The binder covers a mostly helical surface of an ANTAR domain-containing protein from Pseudonocardiaceae, where aromatic and leucine side chains lie among charged ones.

Target sequence: MSEFEAELRNKVAEAERTLHEARQAGHDYEIHLHTARIRDLLDLATRHGIDTTGWIAAALLENSGTGC

Starting binder, an 81-residue minibinder: SKREEVIELLKENIKLVKEVGDRTFRKAAEILLDLFGLISSSSAFSEEEREEEYSKIIGSLKDLLEKLKEKKKELEAEENN

Co-folded model of the target and the binder:
């Protein structure tokens, strides 16, 4: 596992924790903010050939937007 | 350079975030700062990829800066009684 992959995974984990806190507090704008953050990080990882399966629960992302 | 432009925009955003005192804007600025740190320090990016990512960050910082200026105007209007 590369240093870049490890750093990305750590950043995703921190963003997931922050997203969870925002959902518990009912802060709708922060939920959107952190969801977009996570999607950006996952997109970065995918563009670099990293398999992000299992990095974050898909349910956390599906509730904040439309998409497949 | 785009790297230097990101740094200057970050400084402007952070200054206004402190003046406005809004936690949501602070968190938005922190997210962009963290992303800049990742892109600038990682050896995984080519020069072309780095420049593309800086352009995205610049756009986001300019958008956030506009929002911060609008919020500051609202706060100043309320404070003047």
């Amino acid at each position: 596992m590369s240093e870049f992959e490890a750093e990305l995974r750590n950043k995703v984990a921190e963003a997931e924790r922050t997203l969870h806190e925002a959902r518990q507090a009912g802060h709708d704008y922060e939920i959107h903010l952190h969801t977009a953050r996570i999607r950006d990080l996952l997109d970065l990882a995918t563009r670099h050939g990293i398999d992000t399966t299992g990095w974050i629960a898909a349910a956390l992302l599906e509730n904040s937007g439309t998409g497949c | 350079s785009k790297r230097e432009e990101v740094i200057e925009l970050l400084k402007e955003n952070i200054k206004l975030v402190k003046e406005v005192g809004d936690r949501t804007f602070r968190k938005a600025a922190e997210i962009l700062l963290d992303l800049f740190g990742l892109i600038s320090s990682s050896s995984a990016f080519s020069e072309e990829e780095r420049e593309e990512e800086y352009s995205k960050i610049i756009g986001s910082l300019k958008d956030l800066l506009e929002k911060l200026k609008e919020k500051k105007k609202e706060l100043e209007a309320e404070e003047n009684n």

All structures and binding outcomes here are computed predictions, not measurements. Each trial makes one or more swaps in the binder and is compared with the parent sequence, the best design up to that point. Swaps carry forward only when the design improves.

Trial 1. Leu38, in the binder's second helix, rests against target Phe4, Glu7 and Lys11. Is Leu38Phe expected to raise or lower affinity?

Result: It is expected to raise it, and the swap is kept. Phe38 retains those neighbors and adds target Leu8, suggesting that the larger ring fills this patch better. The binder also shifts, losing contacts with target Tyr29 and Leu33 while its Glu49 gains a hydrogen bond to target His48.

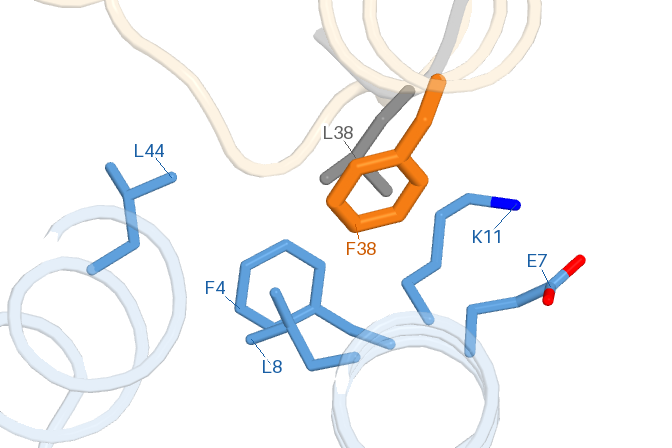
Leu38Phe is shown with the old side chain in gray, the new one in orange, and target Phe4, Glu7, Leu8, Lys11 and Leu44 in blue. Dashes in these pictures mark polar contacts in a single prediction; a bond that most other predictions lack is treated as absent in the text.

Trial 2. Glu49, in the binder's third helix, touches target Leu44, forms a salt bridge with target Arg47 and hydrogen-bonds to target His48. How does Glu49Arg compare with the parent sequence?

Result: It probably performs far worse. No reliable bound arrangement emerges. Reversing the charge likely turns attraction to target Arg47 into repulsion and disrupts the bond to the histidine.

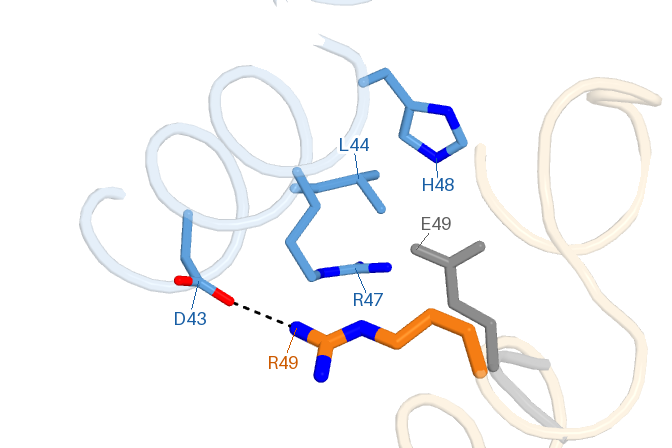
Glu49Arg is shown with target Asp43, Leu44, Arg47 and His48.

Trial 3. Ile31, in the binder's second helix, lies against target Glu14. True or false: with Ile31Asn, is predicted binding weaker than for the parent sequence?

Result: True, it is predicted to bind less well. The binder's placement becomes uncertain. This parent may need nonpolar bulk here to stay seated, though the contact with a glutamate explains little.

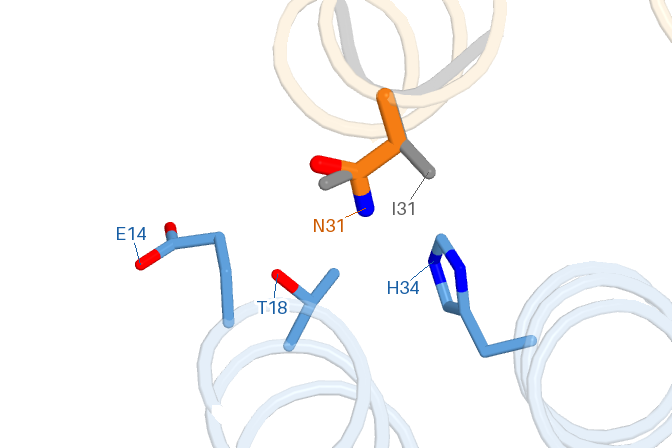
Ile31Asn is overlaid on the parent's pose, near target Glu14, Thr18 and His34.

Trial 4. Thr24, in the binder's second helix, hydrogen-bonds to target His27 and touches target Glu30. Ser60, in its third helix, has a backbone hydrogen bond with target Tyr29. Is Thr24Ala + Ser60Lys expected to enhance or reduce affinity?

Result: The pair is expected to enhance it, and both swaps carry forward. The binder moves, placing Ala24 against target Tyr29 and Glu30, while Lys60 forms a salt bridge with target Asp40. Binder Arg23, Ala28 and Ile31 gain contacts with target Glu30, Leu33 and Arg37, respectively. The smaller residue and the new charge pair may both help, but their effects cannot be separated here.

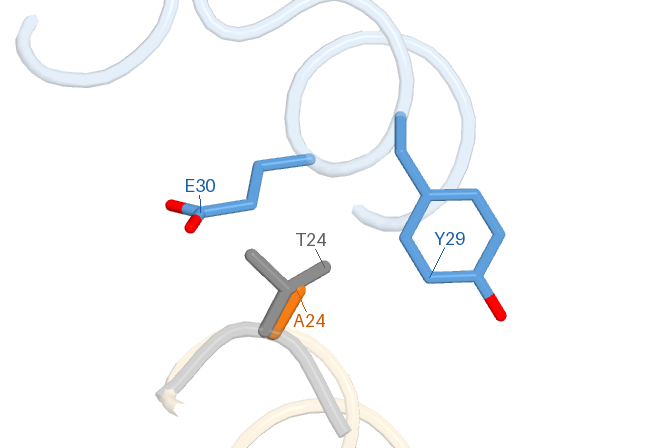
Thr24Ala is shown with target Tyr29 and Glu30, the old binder overlaid on the new pose.

Trial 5. Binder Phe38 now nestles among target Phe4, Glu7, Leu8, Lys11 and Leu44. How does Phe38Glu fare against the parent sequence?

Result: It probably falls far short. The prediction cannot settle on where the binder sits. A carboxylate is presumably costly to bury in this largely nonpolar patch, and target Glu7 may repel it.

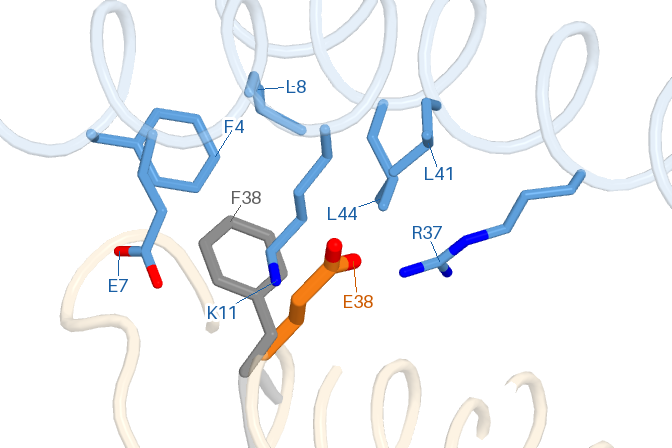
Phe38Glu is overlaid on the parent's pose, among target residues including Phe4, Glu7, Leu8 and Lys11.

Trial 6. Binder Ile31 now leans on target Leu33 and Arg37. True or false: does Ile31Phe weaken predicted binding relative to the parent sequence?

Result: True, computed binding is weaker. Phe31 still meets target Arg37 but loses target Leu33. The broad, rigid ring may fit between them less well than a more compact side chain.

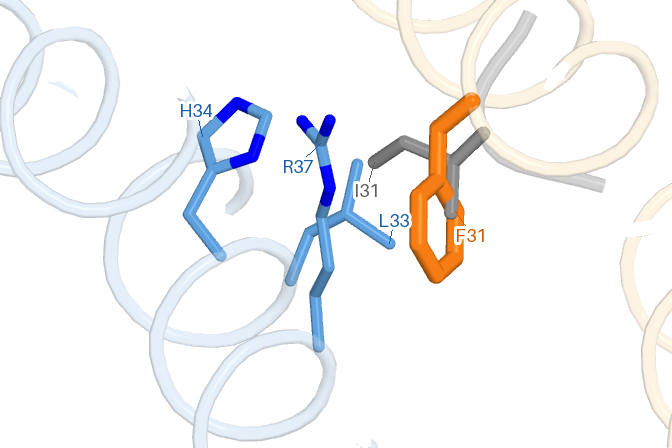
Ile31Phe is shown with target Leu33, His34 and Arg37.

Trial 7. Ala44, in the loop between the binder's second and third helices, touches target Phe4. Is Ala44Asn expected to raise or lower affinity?

Result: It is expected to do neither, so alanine stays. Asn44 touches the same target ring, suggesting that a modest polar group can be accommodated without adding anything useful.

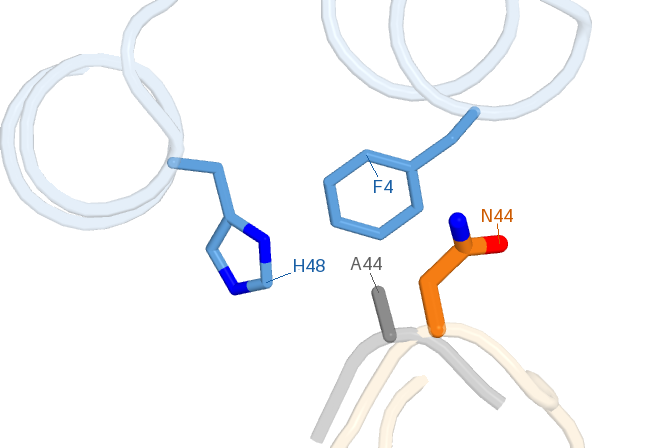
Ala44Asn is shown with target Phe4 and His48.

Trial 8. Glu53, in the binder's third helix, forms a salt bridge with target Arg47. How does Glu53Gln compare with the parent sequence?

Result: It probably outperforms the parent, and it is kept. Gln53 only grazes target Leu44 and Arg47, but binder Glu52 takes over the salt bridge, and binder Lys56 no longer sits close to the like-charged arginine. Binder Phe25 also meets target Tyr29. A neutral amide may let the surrounding charges pair more favorably, making the benefit indirect.

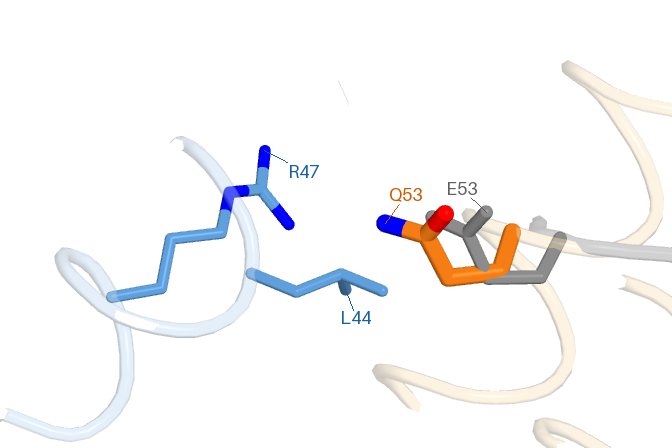
Glu53Gln is shown with target Leu44 and Arg47.

Trial 9. Binder Phe38 contacts target Phe4, Glu7, Leu8 and Lys11, while binder Lys60 pairs with target Asp40. True or false: is Phe38Asn + Lys60Gly predicted to bind less well than the parent sequence?

Result: True, and the predicted loss is large. No dependable complex is found. Removing both an aromatic ring and a salt bridge likely loosens separate parts of the interface, and glycine may destabilize the helix. Each swap's share is unknown.

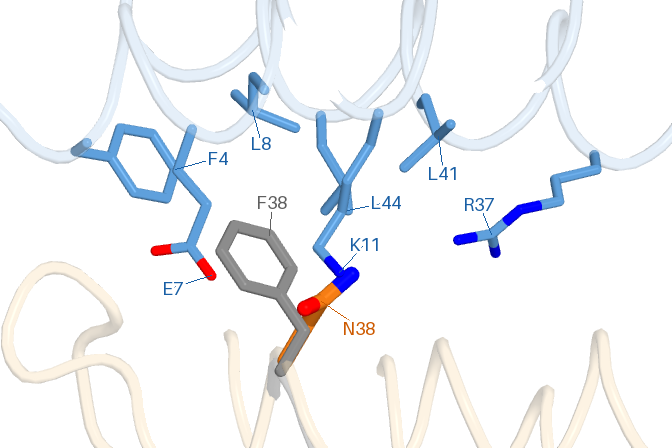
Phe38Asn is overlaid on the parent's pose, among target residues including Phe4, Glu7, Leu8 and Lys11.

Trial 10. Binder Ile31 lies against target Leu33 and Arg37. In the current parent sequence, is Ile31Asn expected to enhance or reduce affinity?

Result: It is expected to make little difference, and isoleucine stays. Asn31 touches target Arg37 and makes a backbone hydrogen bond with it, while binder Phe45 loses target Leu44. The same swap is harmful in trial 3, where this position has a different neighbor. Here the hydrogen bond may offset the lost packing.

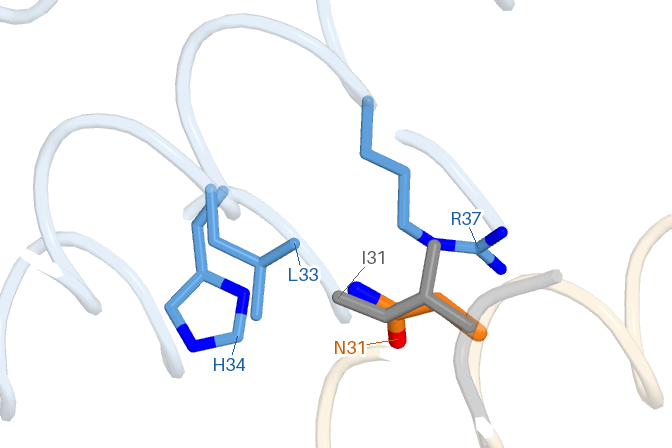
Ile31Asn is shown with target Leu33, His34 and Arg37.

Trial 11. Ala44, in the binder's loop, sits against target Phe4. How does Ala44Leu measure up to the parent sequence?

Result: It probably does far worse. The leucine still touches target Phe4, but binder Ala24 and Ala28 lose target Tyr29 and Leu33. Among the new contacts, binder Asp34 approaches the like-charged target Glu14. Since the similarly sized asparagine is tolerated, leucine's shape or greasiness may be what disturbs the distant packing.

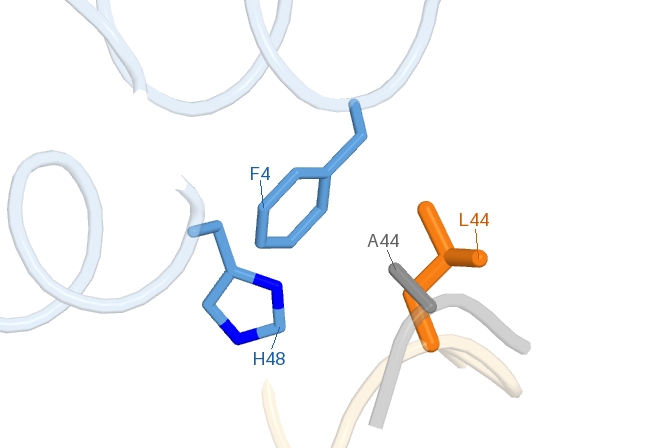
Ala44Leu is shown with target Phe4 and His48.

Trial 12. Phe25, in the binder's second helix, touches target Tyr29, and Phe45, in its loop, contacts target Phe4, Leu44 and His48. True or false: does Phe25Gly + Phe45Val weaken predicted binding relative to the parent sequence?

Result: True, modelled binding is weaker. Gly25 has no lasting contact and Val45 keeps only target Phe4, which binder Ser42 now touches too. Lost aromatic surface is a plausible cause, as is glycine's flexibility in a helix, but neither swap is tested alone.

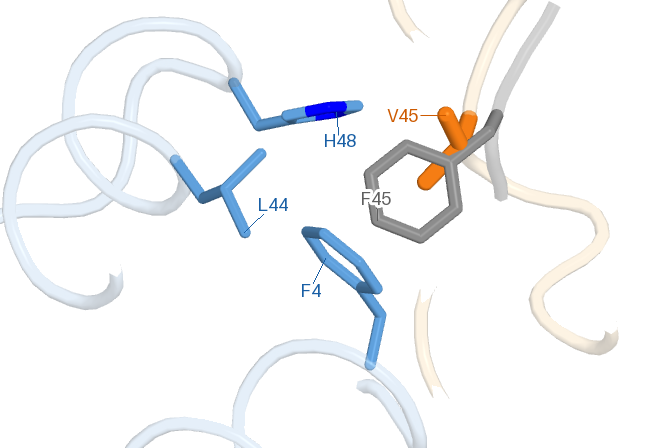
Phe45Val is shown with target Phe4, Leu44 and His48.

Trial 13. Leu35, in the binder's second helix, just brushes target Leu44. Is Leu35Phe expected to raise or lower affinity?

Result: It is expected to lower it sharply. Phe35 reaches target Arg37 and Leu41, but binder Phe38 loses target Phe4, binder Ala24 loses target Tyr29, and binder Ala28 trades target Leu33 for that tyrosine. The ring may act as a wedge, gaining contacts at its neighbors' expense.

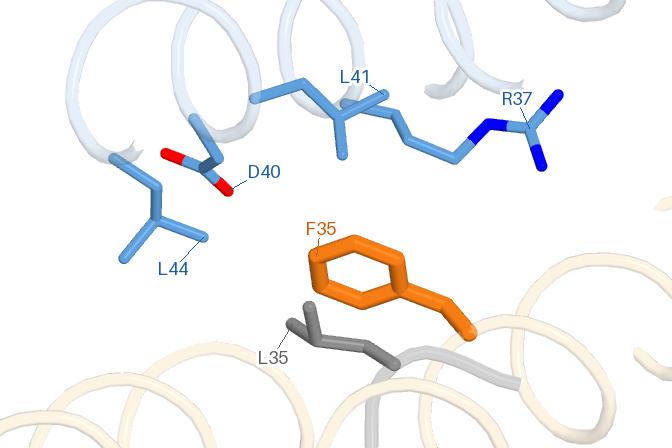
Leu35Phe is shown with target Arg37, Asp40, Leu41 and Leu44.

Trial 14. Binder Lys60 forms a salt bridge with target Asp40. How does Lys60Tyr compare with the parent sequence?

Result: It probably underperforms the parent. Tyr60 hydrogen-bonds to target Asp40 and lies against target Leu33 and Ala36. Other contacts also appear, but binder Ala24 and Ala28 part from target Tyr29 and Leu33. The gains apparently fail to repay the lost charge pair and displaced packing.

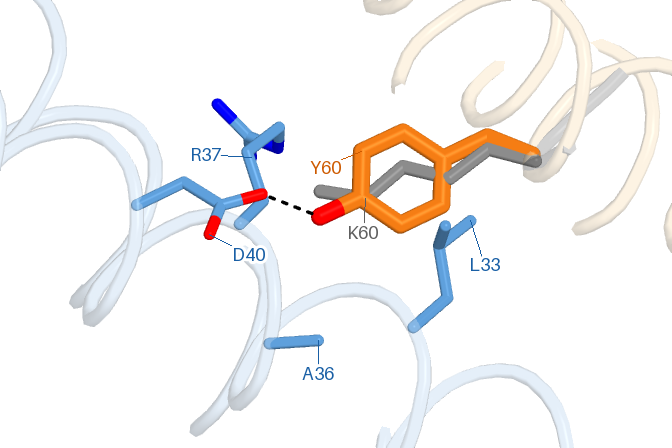
Lys60Tyr is shown with target Leu33, Ala36, Arg37 and Asp40, the old binder overlaid on the new pose.

Trial 15. Lys27, in the binder's second helix, skims target Leu33, and binder Glu49 touches and hydrogen-bonds to target His48. True or false: is Lys27Tyr + Glu49Lys predicted to bind less well than the parent sequence?

Result: True, it is predicted to bind far less well. The binder has no well-defined position. The charge reversal resembles Glu49Arg and is a likely suspect, although this pair alone cannot establish that.

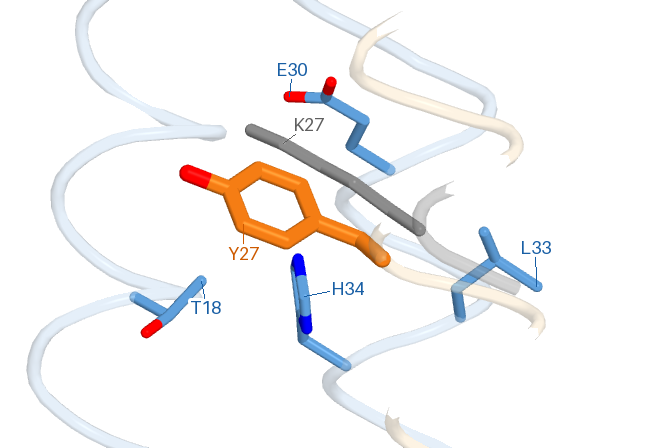
Lys27Tyr is shown with target Thr18, Glu30, Leu33 and His34.

Trial 16. Binder Glu49 has its hydrogen bond to target His48. Is Glu49Lys alone expected to enhance or reduce affinity?

Result: It is expected to reduce it greatly, again with no convincing placement. Lysine cannot accept a hydrogen bond with its charged side chain, and target Arg47 likely repels it. This swap is enough to account for the previous loss, leaving the effect of Lys27Tyr unknown.

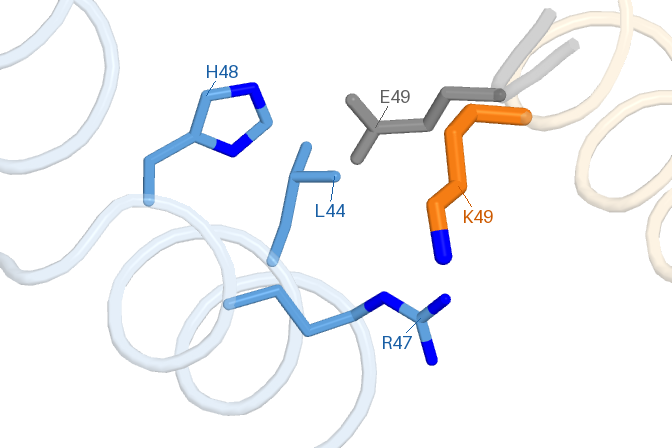
Glu49Lys is shown with target Leu44, Arg47 and His48.

Trial 17. Binder Lys27 makes only glancing contact with target Leu33. How does Lys27Ile fare against the parent sequence?

Result: It probably outperforms the parent, and it carries forward. Ile27 settles against target Glu30 and Leu33, and binder Arg23 now lies against that glutamate too. A branched hydrocarbon likely covers the leucine and the glutamate's carbon stem better than a flexible, charged lysine does.

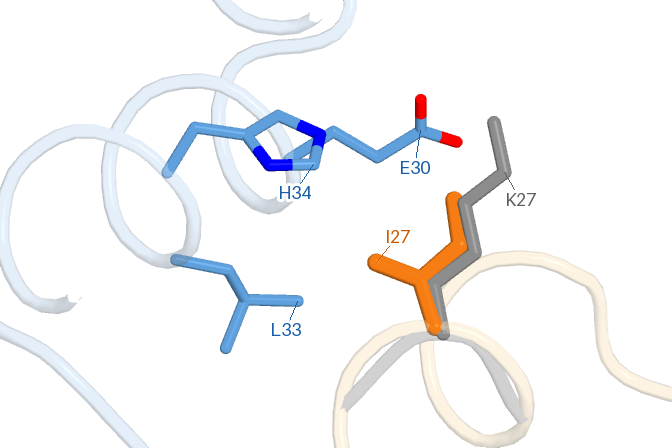
Lys27Ile is shown with target Glu30, Leu33 and His34.

Trial 18. Asp63, in the binder's third helix, has no persistent contact with the target. True or false: does Asp63Asn weaken predicted binding relative to the parent sequence?

Result: False; it is predicted to bind about as well, and aspartate stays. Asn63 finds no regular partner either, so this charge seems to matter little to the interface.

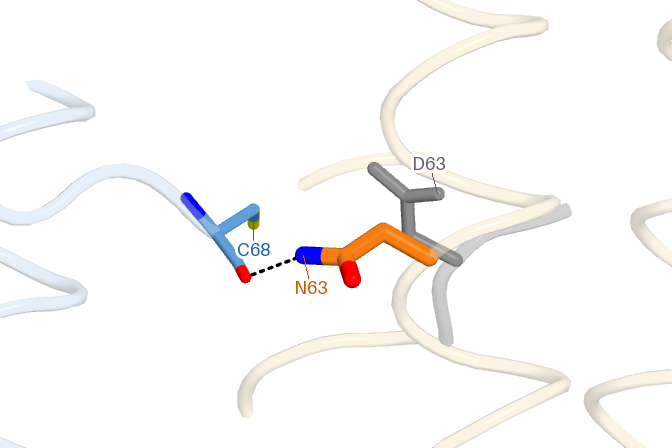
Asp63Asn is shown with target Cys68.

Trial 19. Binder Ala24 rests on target Tyr29. Is Ala24Val expected to raise or lower affinity?

Result: It is expected to lower it. Val24 touches the same tyrosine, so the contacts do not explain the loss. Valine's branching may crowd the site or suit the helix less well than alanine.

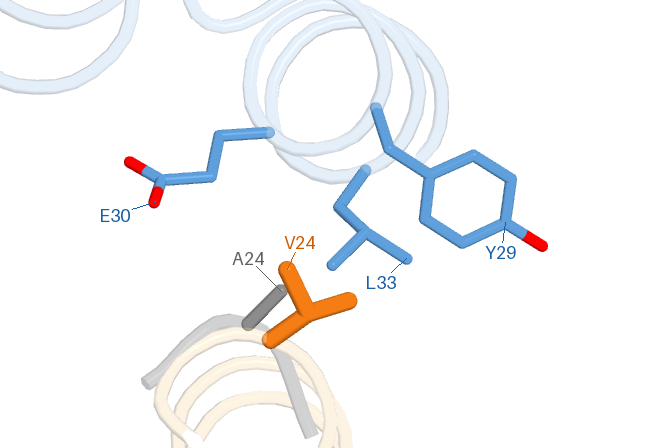
Ala24Val is shown with target Tyr29, Glu30 and Leu33.

The best design overall comes from trial 17 and carries Thr24Ala + Lys27Ile + Leu38Phe + Glu53Gln + Ser60Lys. It is predicted to bind far better than the starting binder, through a well-defined interface.

Final sequence: SKREEVIELLKENIKLVKEVGDRAFRIAAEILLDLFGFISSSSAFSEEEREEQYSKIIGKLKDLLEKLKEKKKELEAEENN

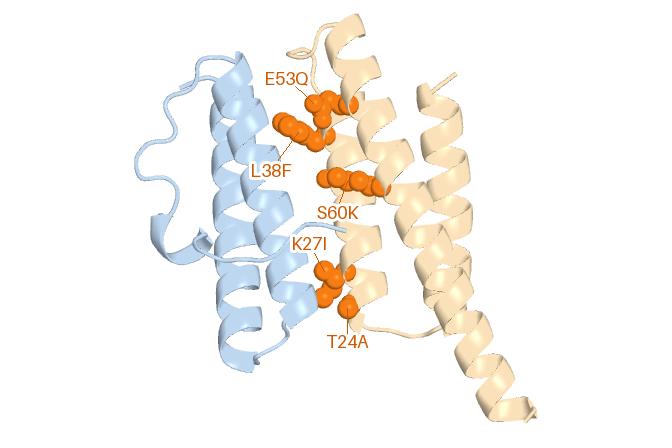
The final complex is shown with the target in pale blue, the binder in pale orange, and side chains that differ from the start as orange spheres.

What does this target want from a binder? The predictions favor aromatic packing around target Phe4. Binder Phe38 covers that ring along with target Glu7, Leu8 and Lys11, and is preferred to leucine and strongly preferred to glutamate. Binder Phe45 extends the patch to target Leu44 and His48. At the other end, around target Tyr29, Glu30 and Leu33, the favored binder offers a nonpolar face, with small Ala24 and Ala28 beside Phe25 and Ile27. Binder Ile31 spans target Leu33 and Arg37, and its tolerance of asparagine depends on the surrounding design.

The predictions also favor well-placed polar groups, especially binder Glu49 beside target His48, along with binder Lys60 opposite target Asp40 and a neutral glutamine at binder position 53. Further modelled salt bridges, never tested by a swap, join binder Arg23 to target Glu30, binder Asp34 to target Lys11 and Arg37, and binder Glu52 to target Arg47.

In the binder, the predictions argue most strongly against a positive charge at position 49, glutamate at 38, phenylalanine at 35 and leucine at 44. They also disfavor valine at 24, phenylalanine at 31 and tyrosine at 60. Extra bulk is favored only where it appears to fit, so a new contact should be weighed against what it displaces across the whole interface.